Antibody replacements against an RNA polymerase alpha chain domain

The target is the C-terminal domain of the Mucilaginibacter RNA polymerase alpha chain: MESAKNDILLIPIEKLKLSSGCIANMKDLEICSLQDFINKGWQRILEMEDFDYIKFNEVIRYLNSNGLVYLLEKKD

The starting antibody Fv, numbered sequentially along each chain, is: VH: EVQLVESGGGLVQPGGSLRLSCAASGYSILYWAAHWVRQAPGKGLEWIGGIEAFPDFTIFSPKFKGRFTISADTSKNTAYLQMNSLRAEDTAVYYCARMGDDYGLLYWGQGTLVTVSS VL: DIQMTQSPSSLSASVGDRVTITCRASSSDKYLDVHWYQQKPGKAPKLLIYSTSSLQSGVPSRFSGSRSGTDFTLTISSLQPEDFATYYCQQSDNNITFGQGTKVEIK

Folding the sequences together gives this model.
């Protein structure tokens, strides 16, 4: 059961149900999967040159709707 | 069901302050940004700013920096707009809004009227 | 900041007419998304089109959105009496900006 949720973390970002602008922004931040987003950490993402608040919030919503937002709190 | 209810509007004198509330229900504001949008009588929509309660990040339209503050209290599932040094041009209906799963501002409150008049 | 210049500011049309409303972005990049809203007097805005061309659930199929370069278009293929309203575009590249609005009046 938990492994099915973890599999979504490795799906290429462009194959997720995200807006095209969000996908483009994530790739420019060198985030190619949700696993990359989690590993980079929200604190670092907020400081990046191409940071876009609206696109960042879109990914937070996507993680929340998939039951994965808790991974951001762990900072593992 | 997702609902947003604004409150705290009313008549205030120029130079005064007012705090608006956006009470959310049907979801947790911890993981969903709240946005404030206003509309002066007979005018268009104007974005003020938004707040992500987690990780506690706020962004403002450049026009509103300094006089307005946005905050959230996740224990009350409520976002706030603190307005200071109010002017006549701040007279408007103030909405709070949240994006839907498919993007765009899908959920809106009914609005609360703020009238700044001497 | 990307500004959205919306045109026309108002229009009059008859039931059954095809209506086209345009928003032009002051600049464009690959992050730019545009959403469309309908607002009736005394009511909050209602989302019609998200992400340029995607129809929000429950919105009639006569509404559509498209893009050509920096021009974004909302089309109502056959105007109905309930479509009499003001329409706004909204961009979400780095921040949020609304167009000035288009009031659609029925002749």
């Amino acid at each position: 059961m938990e492994s099915a949720k973890n599999d979504i973390l490795l799906i290429p970002i462009e194959k997720l149900k995200l807006s095209s602008g969000c996908i483009a922004n994530m790739k420019d931040l060198e985030i190619c999967s949700l696993q990359d987003f989690i590993n980079k950490g929200w604190q670092r993402i907020l400081e990046m040159e191409d940071f876009d608040y609206i696109k960042f919030n879109e990914v937070i919503r996507y993680l929340n709707s998939n039951g994965l937002v808790y991974l951001l709190e762990k900072k593992d | 069901e997702v609902q947003l209810v604004e409150s705290g509007g009313g008549l205030v004198q120029p130079g005064g302050s007012l705090r608006l509330s956006c009470a959310a229900s049907g979801y947790s504001i911890l993981y969903w940004a709240a946005h404030w949008v206003r509309q002066a009588p007979g005018k268009g929509l104007e974005w003020i700013g938004g707040i992500e309660a987690f990780p506690d990040f706020t962004i403002f339209s450049p026009k509103f920096k300094g006089r307005f503050t946005i905050s959230a209290d996740t224990s009350k599932n409520t976002a706030y707009l603190q307005m200071n040094s109010l002017r006549a041009e701040d007279t408007a209906v103030y909405y709070c809004a949240r994006m839907g799963d498919d993007y765009g501002l899908l959920y809106w409150g009914q609005g609360t009227l703020v009238t700044v008049s001497s | 900041d990307i500004q959205m210049t919306q045109s026309p500011s108002s229009l009059s049309a008859s039931v059954g007419d095809r209506v086209t409303i345009t928003c032009r972005a002051s600049s464009s990049d690959k992050y730019l998304d545009v959403h469309w809203y309908q607002q009736k007097p005394g009511k909050a805005p209602k989302l019609l089109i998200y992400s340029t061309s995607s129809l929000q659930s429950g919105v009639p199929s006569r509404f559509s959105g498209s893009r050509s370069g920096t021009d974004f278009t909302l089309t109502i293929s056959s105007l109905q009496p309930e479509d009499f309203a003001t329409y706004y575009c909204q961009q979400s590249d780095n921040n949020i900006t609304f167009g000035q609005g288009t009031k659609v009046e029925i002749k």

All structures here, and all gains, losses and ties, are computed estimates rather than measurements.

1. With the starting design as the reference, what follows from changing heavy-chain tyrosine 31 to phenylalanine (CDR-H1) and light-chain serine 92 to phenylalanine (CDR-L3)? Result: The pair is predicted to diminish binding. In the reference, heavy-chain Tyr31 hydrogen-bonds to target Glu73, and light-chain Ser92 lies against target Ile54. The mutant cannot be placed reliably, and neither the missing hydroxyls nor the added bulk can be singled out.

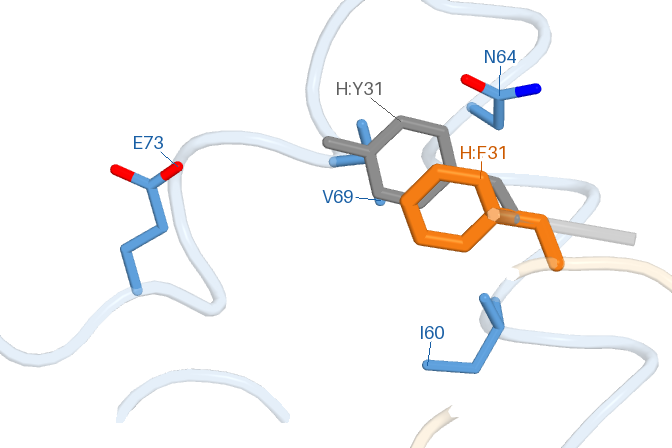
Heavy-chain tyrosine 31 to phenylalanine near target Asn64, Val69 and Glu73, with the old side chain gray, the new one orange and the target blue. The close-ups each come from a single predicted structure, whose polar contacts are dashed; the description keeps to bonds found in a majority of the models.

2. What about light-chain isoleucine 96 to arginine, in CDR-L3? Result: This is predicted to diminish binding. Isoleucine rests against target Ile54, whereas the mutant's placement is uncertain. A long, charged side chain probably suits that hydrophobic contact poorly.

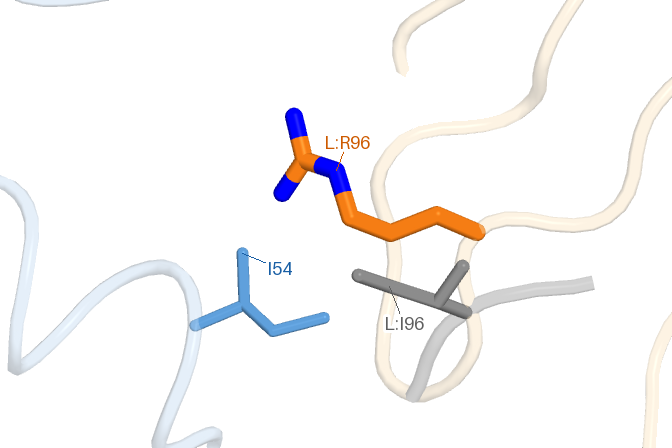
Light-chain isoleucine 96 to arginine, with target Ile54.

3. How does heavy-chain proline 55 to valine, in CDR-H2, fare? Result: Valine is predicted to boost binding, and this mutant becomes the reference. It keeps proline's contacts with target Trp42 and Phe56 and also reaches Leu46, suggesting that a branched side chain fills this hydrophobic patch better.

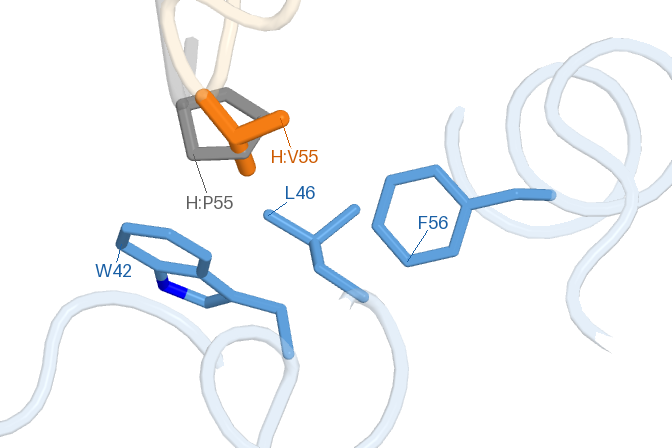
Heavy-chain proline 55 to valine, with target Trp42, Leu46 and Phe56.

4. What does heavy-chain glycine 50 to threonine do in CDR-H2? Result: It is predicted to diminish binding. Threonine hydrogen-bonds to target Tyr53, which glycine only grazes, but heavy-chain His35 loses contact with that tyrosine. The added side chain may crowd the site.

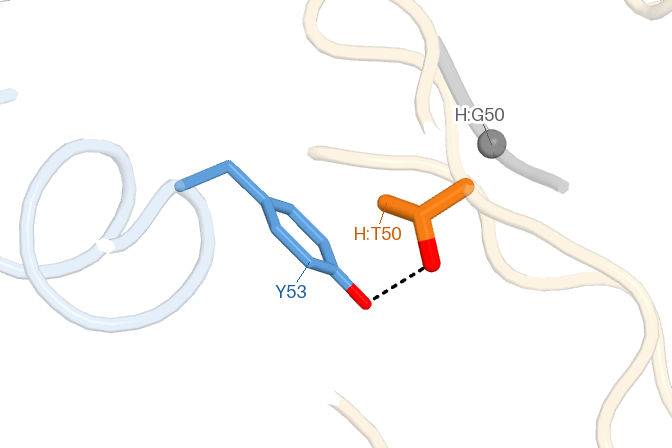
Heavy-chain glycine 50 to threonine, with target Tyr53.

5. What happens in CDR-L1 with light-chain lysine 30 to leucine and tyrosine 31 to valine? Result: Together they are predicted to diminish binding. Lysine's salt bridge and tyrosine's hydrogen bond to target Asp28 disappear, and neither replacement keeps a lasting contact. Aliphatic side chains cannot supply these polar bonds.

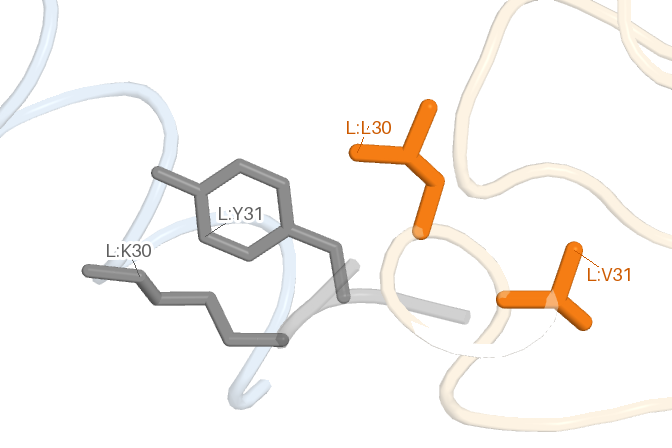
Light-chain lysine 30 to leucine and tyrosine 31 to valine, with the old binder laid onto the new pose and no target residue near enough to draw.

6. What is the effect of heavy-chain aspartate 101 to glutamate, in CDR-H3? Result: Predicted binding holds steady, and the reference stays. Both acids only brush target Arg61, so the extra length seems to offer nothing.

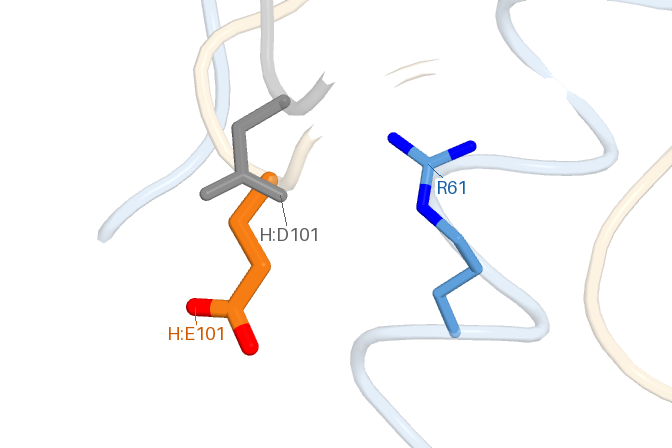
Heavy-chain aspartate 101 to glutamate, with target Arg61.

7. How does heavy-chain glutamate 52 to leucine, in CDR-H2, compare? Result: The mutant is predicted to boost binding and takes over as the reference. Leucine gives up glutamate's hydrogen bond to target Asn57 but nestles against Phe56 and Asn57, while the heavy-chain Ala33 backbone now bonds to Asn57. Removing a charge beside an aromatic surface plausibly helps.

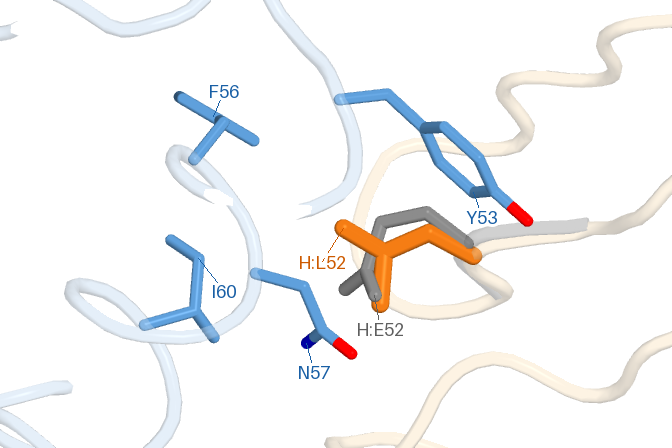
Heavy-chain glutamate 52 to leucine, with target Tyr53, Phe56 and Asn57.

8. What comes of light-chain aspartate 93 to serine, in CDR-L3? Result: Serine is predicted to diminish binding. It removes a negative charge near target Asp52, which might seem helpful, but makes only glancing contacts, and light-chain Tyr31 loses touch with target Lys55. The contacts give no clear explanation.

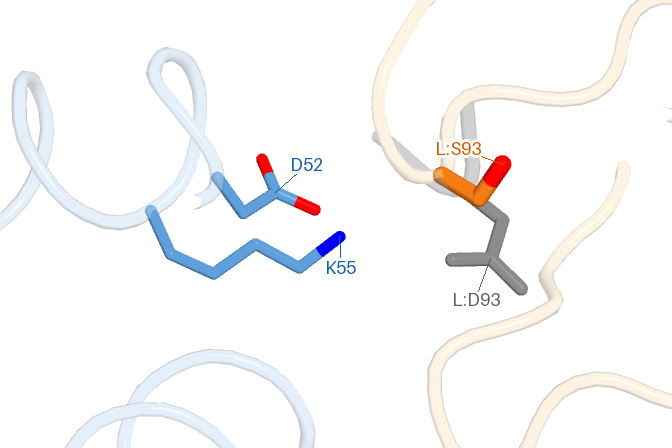
Light-chain aspartate 93 to serine, with target Asp52 and Lys55.

9. What if heavy-chain tyrosine 31 to glutamate (CDR-H1) accompanies heavy-chain aspartate 101 to tyrosine (CDR-H3)? Result: The combination is predicted to diminish binding sharply. Glutamate hydrogen-bonds to target Asn64 but lacks the ring's contact with Val69, and the new tyrosine loses aspartate's faint contact with target Arg61. Either loss could contribute.

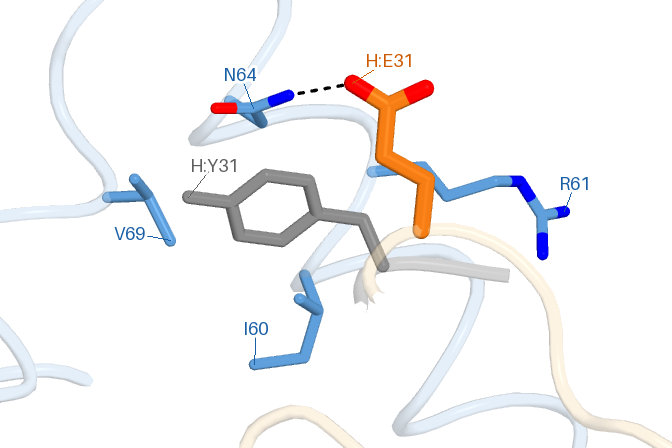
Heavy-chain tyrosine 31 to glutamate, with target Arg61, Asn64 and Val69.

10. What does light-chain asparagine 94 to glycine do in CDR-L3? Result: It leaves predicted binding about the same and is not kept. The hydrogen bond to target Asp52 involves the backbone and survives, so the side chain appears dispensable.

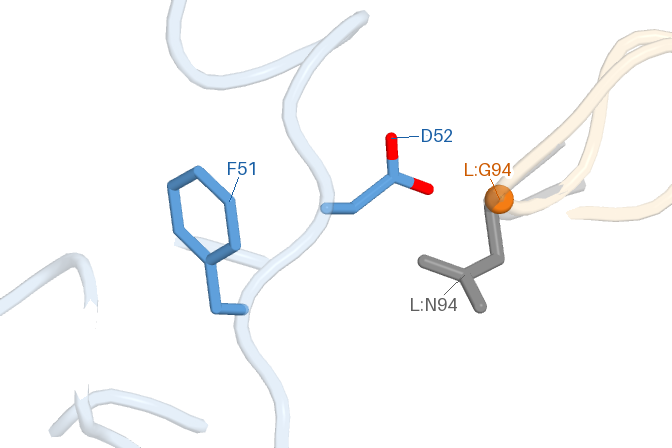
Light-chain asparagine 94 to glycine, with target Phe51 and Asp52.

11. And heavy-chain glycine 100 to asparagine, in CDR-H3? Result: This replacement is predicted to diminish binding. Both residues merely skim target Arg61, and heavy-chain Asp101 even gains a salt bridge to it. The contacts do not account for the drop, though the loop may need glycine's flexibility.

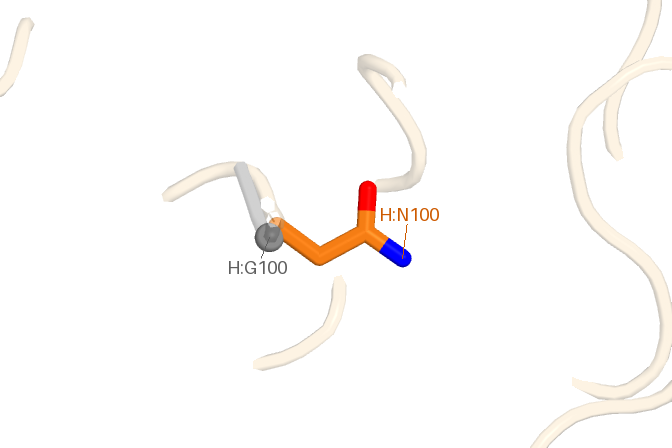
Heavy-chain glycine 100 to asparagine, with no target residue near enough to draw.

12. How does light-chain serine 92 to lysine, in CDR-L3, fare? Result: Lysine is predicted to diminish binding greatly. Where serine makes only light contact, lysine forms a salt bridge with target Asp52 but also approaches target Lys55, and light-chain Asn94 loses its backbone bond to Asp52. Repulsion and that lost bond probably outweigh the bridge.

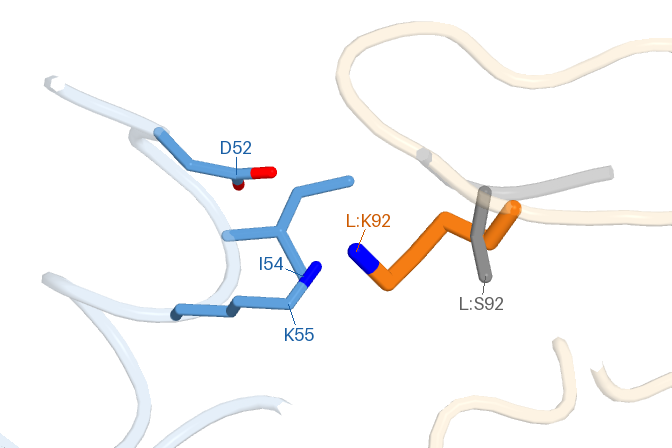
Light-chain serine 92 to lysine, with target Asp52, Ile54 and Lys55.

13. What follows from heavy-chain aspartate 101 to alanine, in CDR-H3? Result: It is predicted to diminish binding. Contact with target Arg61 is marginal before and after. Since glutamate is tolerated, a negative charge near that arginine may help even without close pairing.

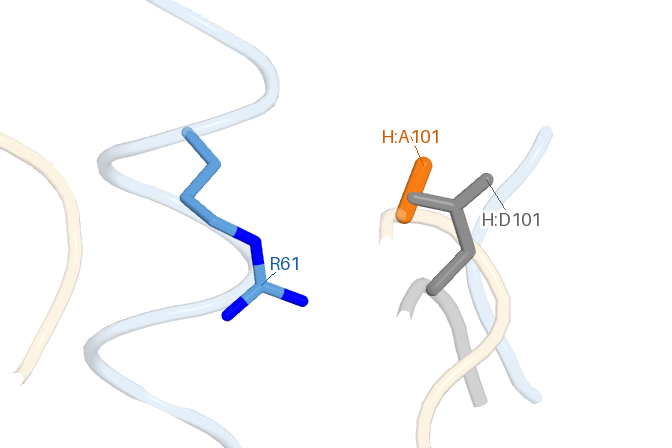
Heavy-chain aspartate 101 to alanine, with target Arg61.

14. What about light-chain aspartate 93 to proline, in CDR-L3? Result: Proline is predicted to diminish binding. Like serine, it removes the charge near target Asp52 and only grazes Asp52, Ile54 and Lys55. Aspartate may support the loop's shape, but the contacts leave this unresolved.

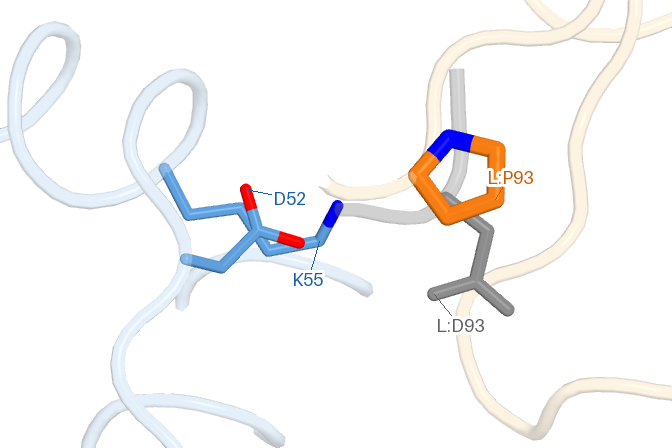
Light-chain aspartate 93 to proline, with target Asp52 and Lys55.

15. What happens with heavy-chain tyrosine 31 to glutamate (CDR-H1) plus light-chain tyrosine 31 to arginine (CDR-L1)? Result: These replacements are predicted to diminish binding. Glutamate again lacks the contact with target Val69. Arginine forms a salt bridge with target Asp28, but light-chain Lys30 loses its own, and the ring's contacts with target Asn25 and Lys55 vanish. The new charges seem poor compensation for the rings.

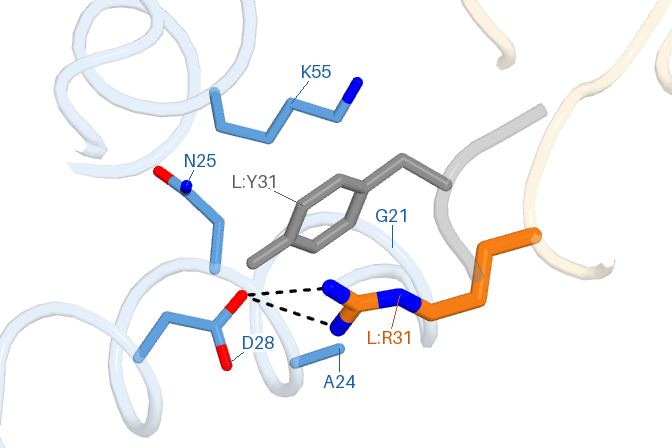
Light-chain tyrosine 31 to arginine, with target Ala24, Asn25, Asp28 and Lys55.

16. What comes of heavy-chain leucine 30 to arginine (CDR-H1) with heavy-chain tyrosine 103 to asparagine (CDR-H3)? Result: The pair is predicted to boost binding and becomes the reference. Leucine has no lasting contact, whereas arginine forms a salt bridge with target Glu73. Asparagine gives up tyrosine's contacts with target Ser19 and Lys55, still bonds to Glu58, and adds a hydrogen bond to Arg61. Both suit their charged neighbors, so the credit cannot be divided.

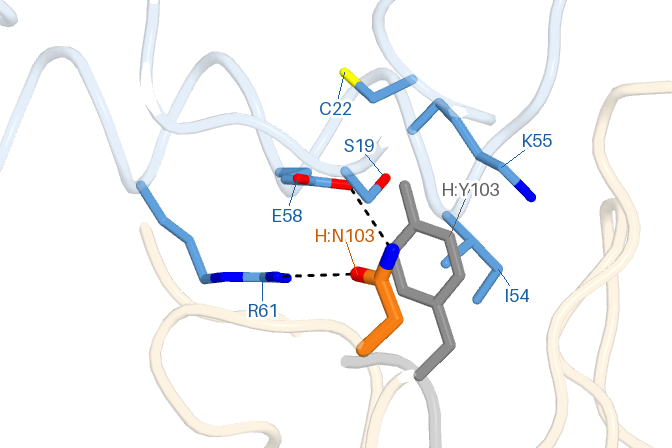
Heavy-chain tyrosine 103 to asparagine, with target Ser19, Ile54, Lys55, Glu58 and Arg61.

17. How do light-chain serine 92 to asparagine and isoleucine 96 to valine, both in CDR-L3, compare? Result: Predicted binding is essentially unchanged, so the reference stands. Asparagine retains the backbone bond to target Lys55 and leans against Ile54, while the shorter valine nearly loses Ile54. The effects may offset each other.

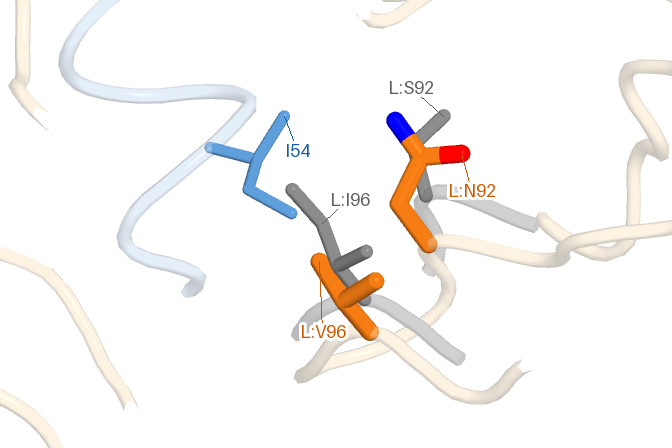
Light-chain serine 92 to asparagine and isoleucine 96 to valine, with target Ile54.

18. What does light-chain aspartate 93 to serine do in CDR-L3 of the present reference? Result: The predicted effect is neutral, and it is not kept. The charge near target Asp52 goes, and this time serine's backbone bonds to target Lys55. The contrast with mutant 8 suggests that the surrounding design matters.

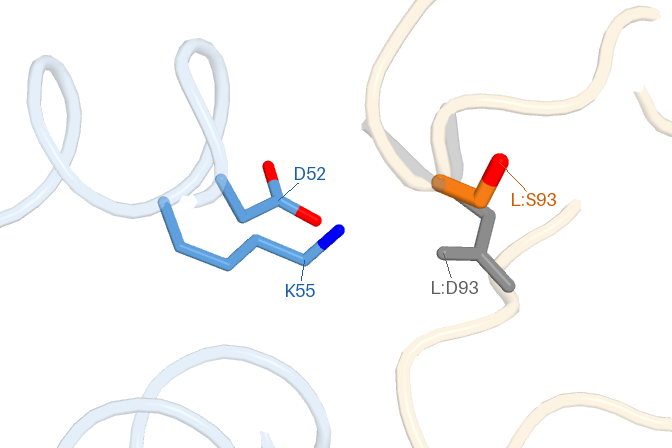
Light-chain aspartate 93 to serine, with target Asp52 and Lys55.

The best design is mutant 16, which carries heavy-chain Arg30, Leu52, Val55 and Asn103. It has a confidently modelled interface and is predicted to bind far better than the start: VH: EVQLVESGGGLVQPGGSLRLSCAASGYSIRYWAAHWVRQAPGKGLEWIGGILAFVDFTIFSPKFKGRFTISADTSKNTAYLQMNSLRAEDTAVYYCARMGDDNGLLYWGQGTLVTVSS VL: DIQMTQSPSSLSASVGDRVTITCRASSSDKYLDVHWYQQKPGKAPKLLIYSTSSLQSGVPSRFSGSRSGTDFTLTISSLQPEDFATYYCQQSDNNITFGQGTKVEIK

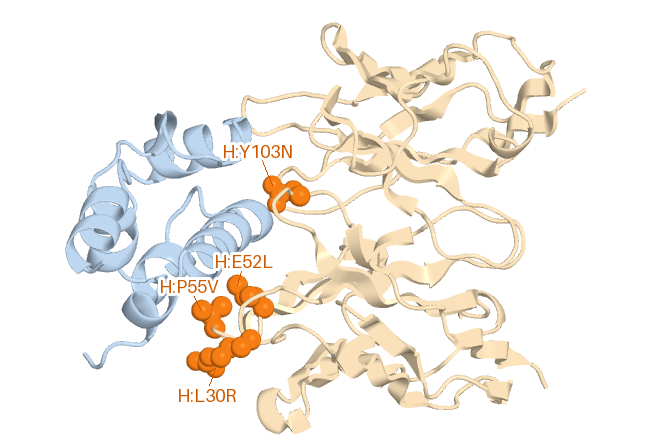
The final complex, with the target pale blue, the binder pale orange and side chains that differ from the start as orange spheres.

Against this target, the predictions favor hydrophobic CDR-H2 side chains: heavy-chain Leu52, Phe54, Val55 and Phe57 cover the surface formed by target Trp42, Leu46, Tyr53 and Phe56. Target Ile54 sits against heavy-chain Met99 and light-chain Ile96.

Around that core, they favor polar partners: heavy-chain Arg30 and Tyr31 for target Glu73, heavy-chain Asn103 for target Glu58 and Arg61, and light-chain Lys30 and Tyr31 for target Asp28. These preferences come from paired replacements, so individual contributions remain uncertain.

The predictions also favor keeping heavy-chain Gly50 and Gly100, an acid at heavy-chain 101, and aspartate as the safest choice at light-chain 93. They disfavor long, positive side chains at light-chain 92 and 96, and new polar bonds that come at the expense of existing contacts.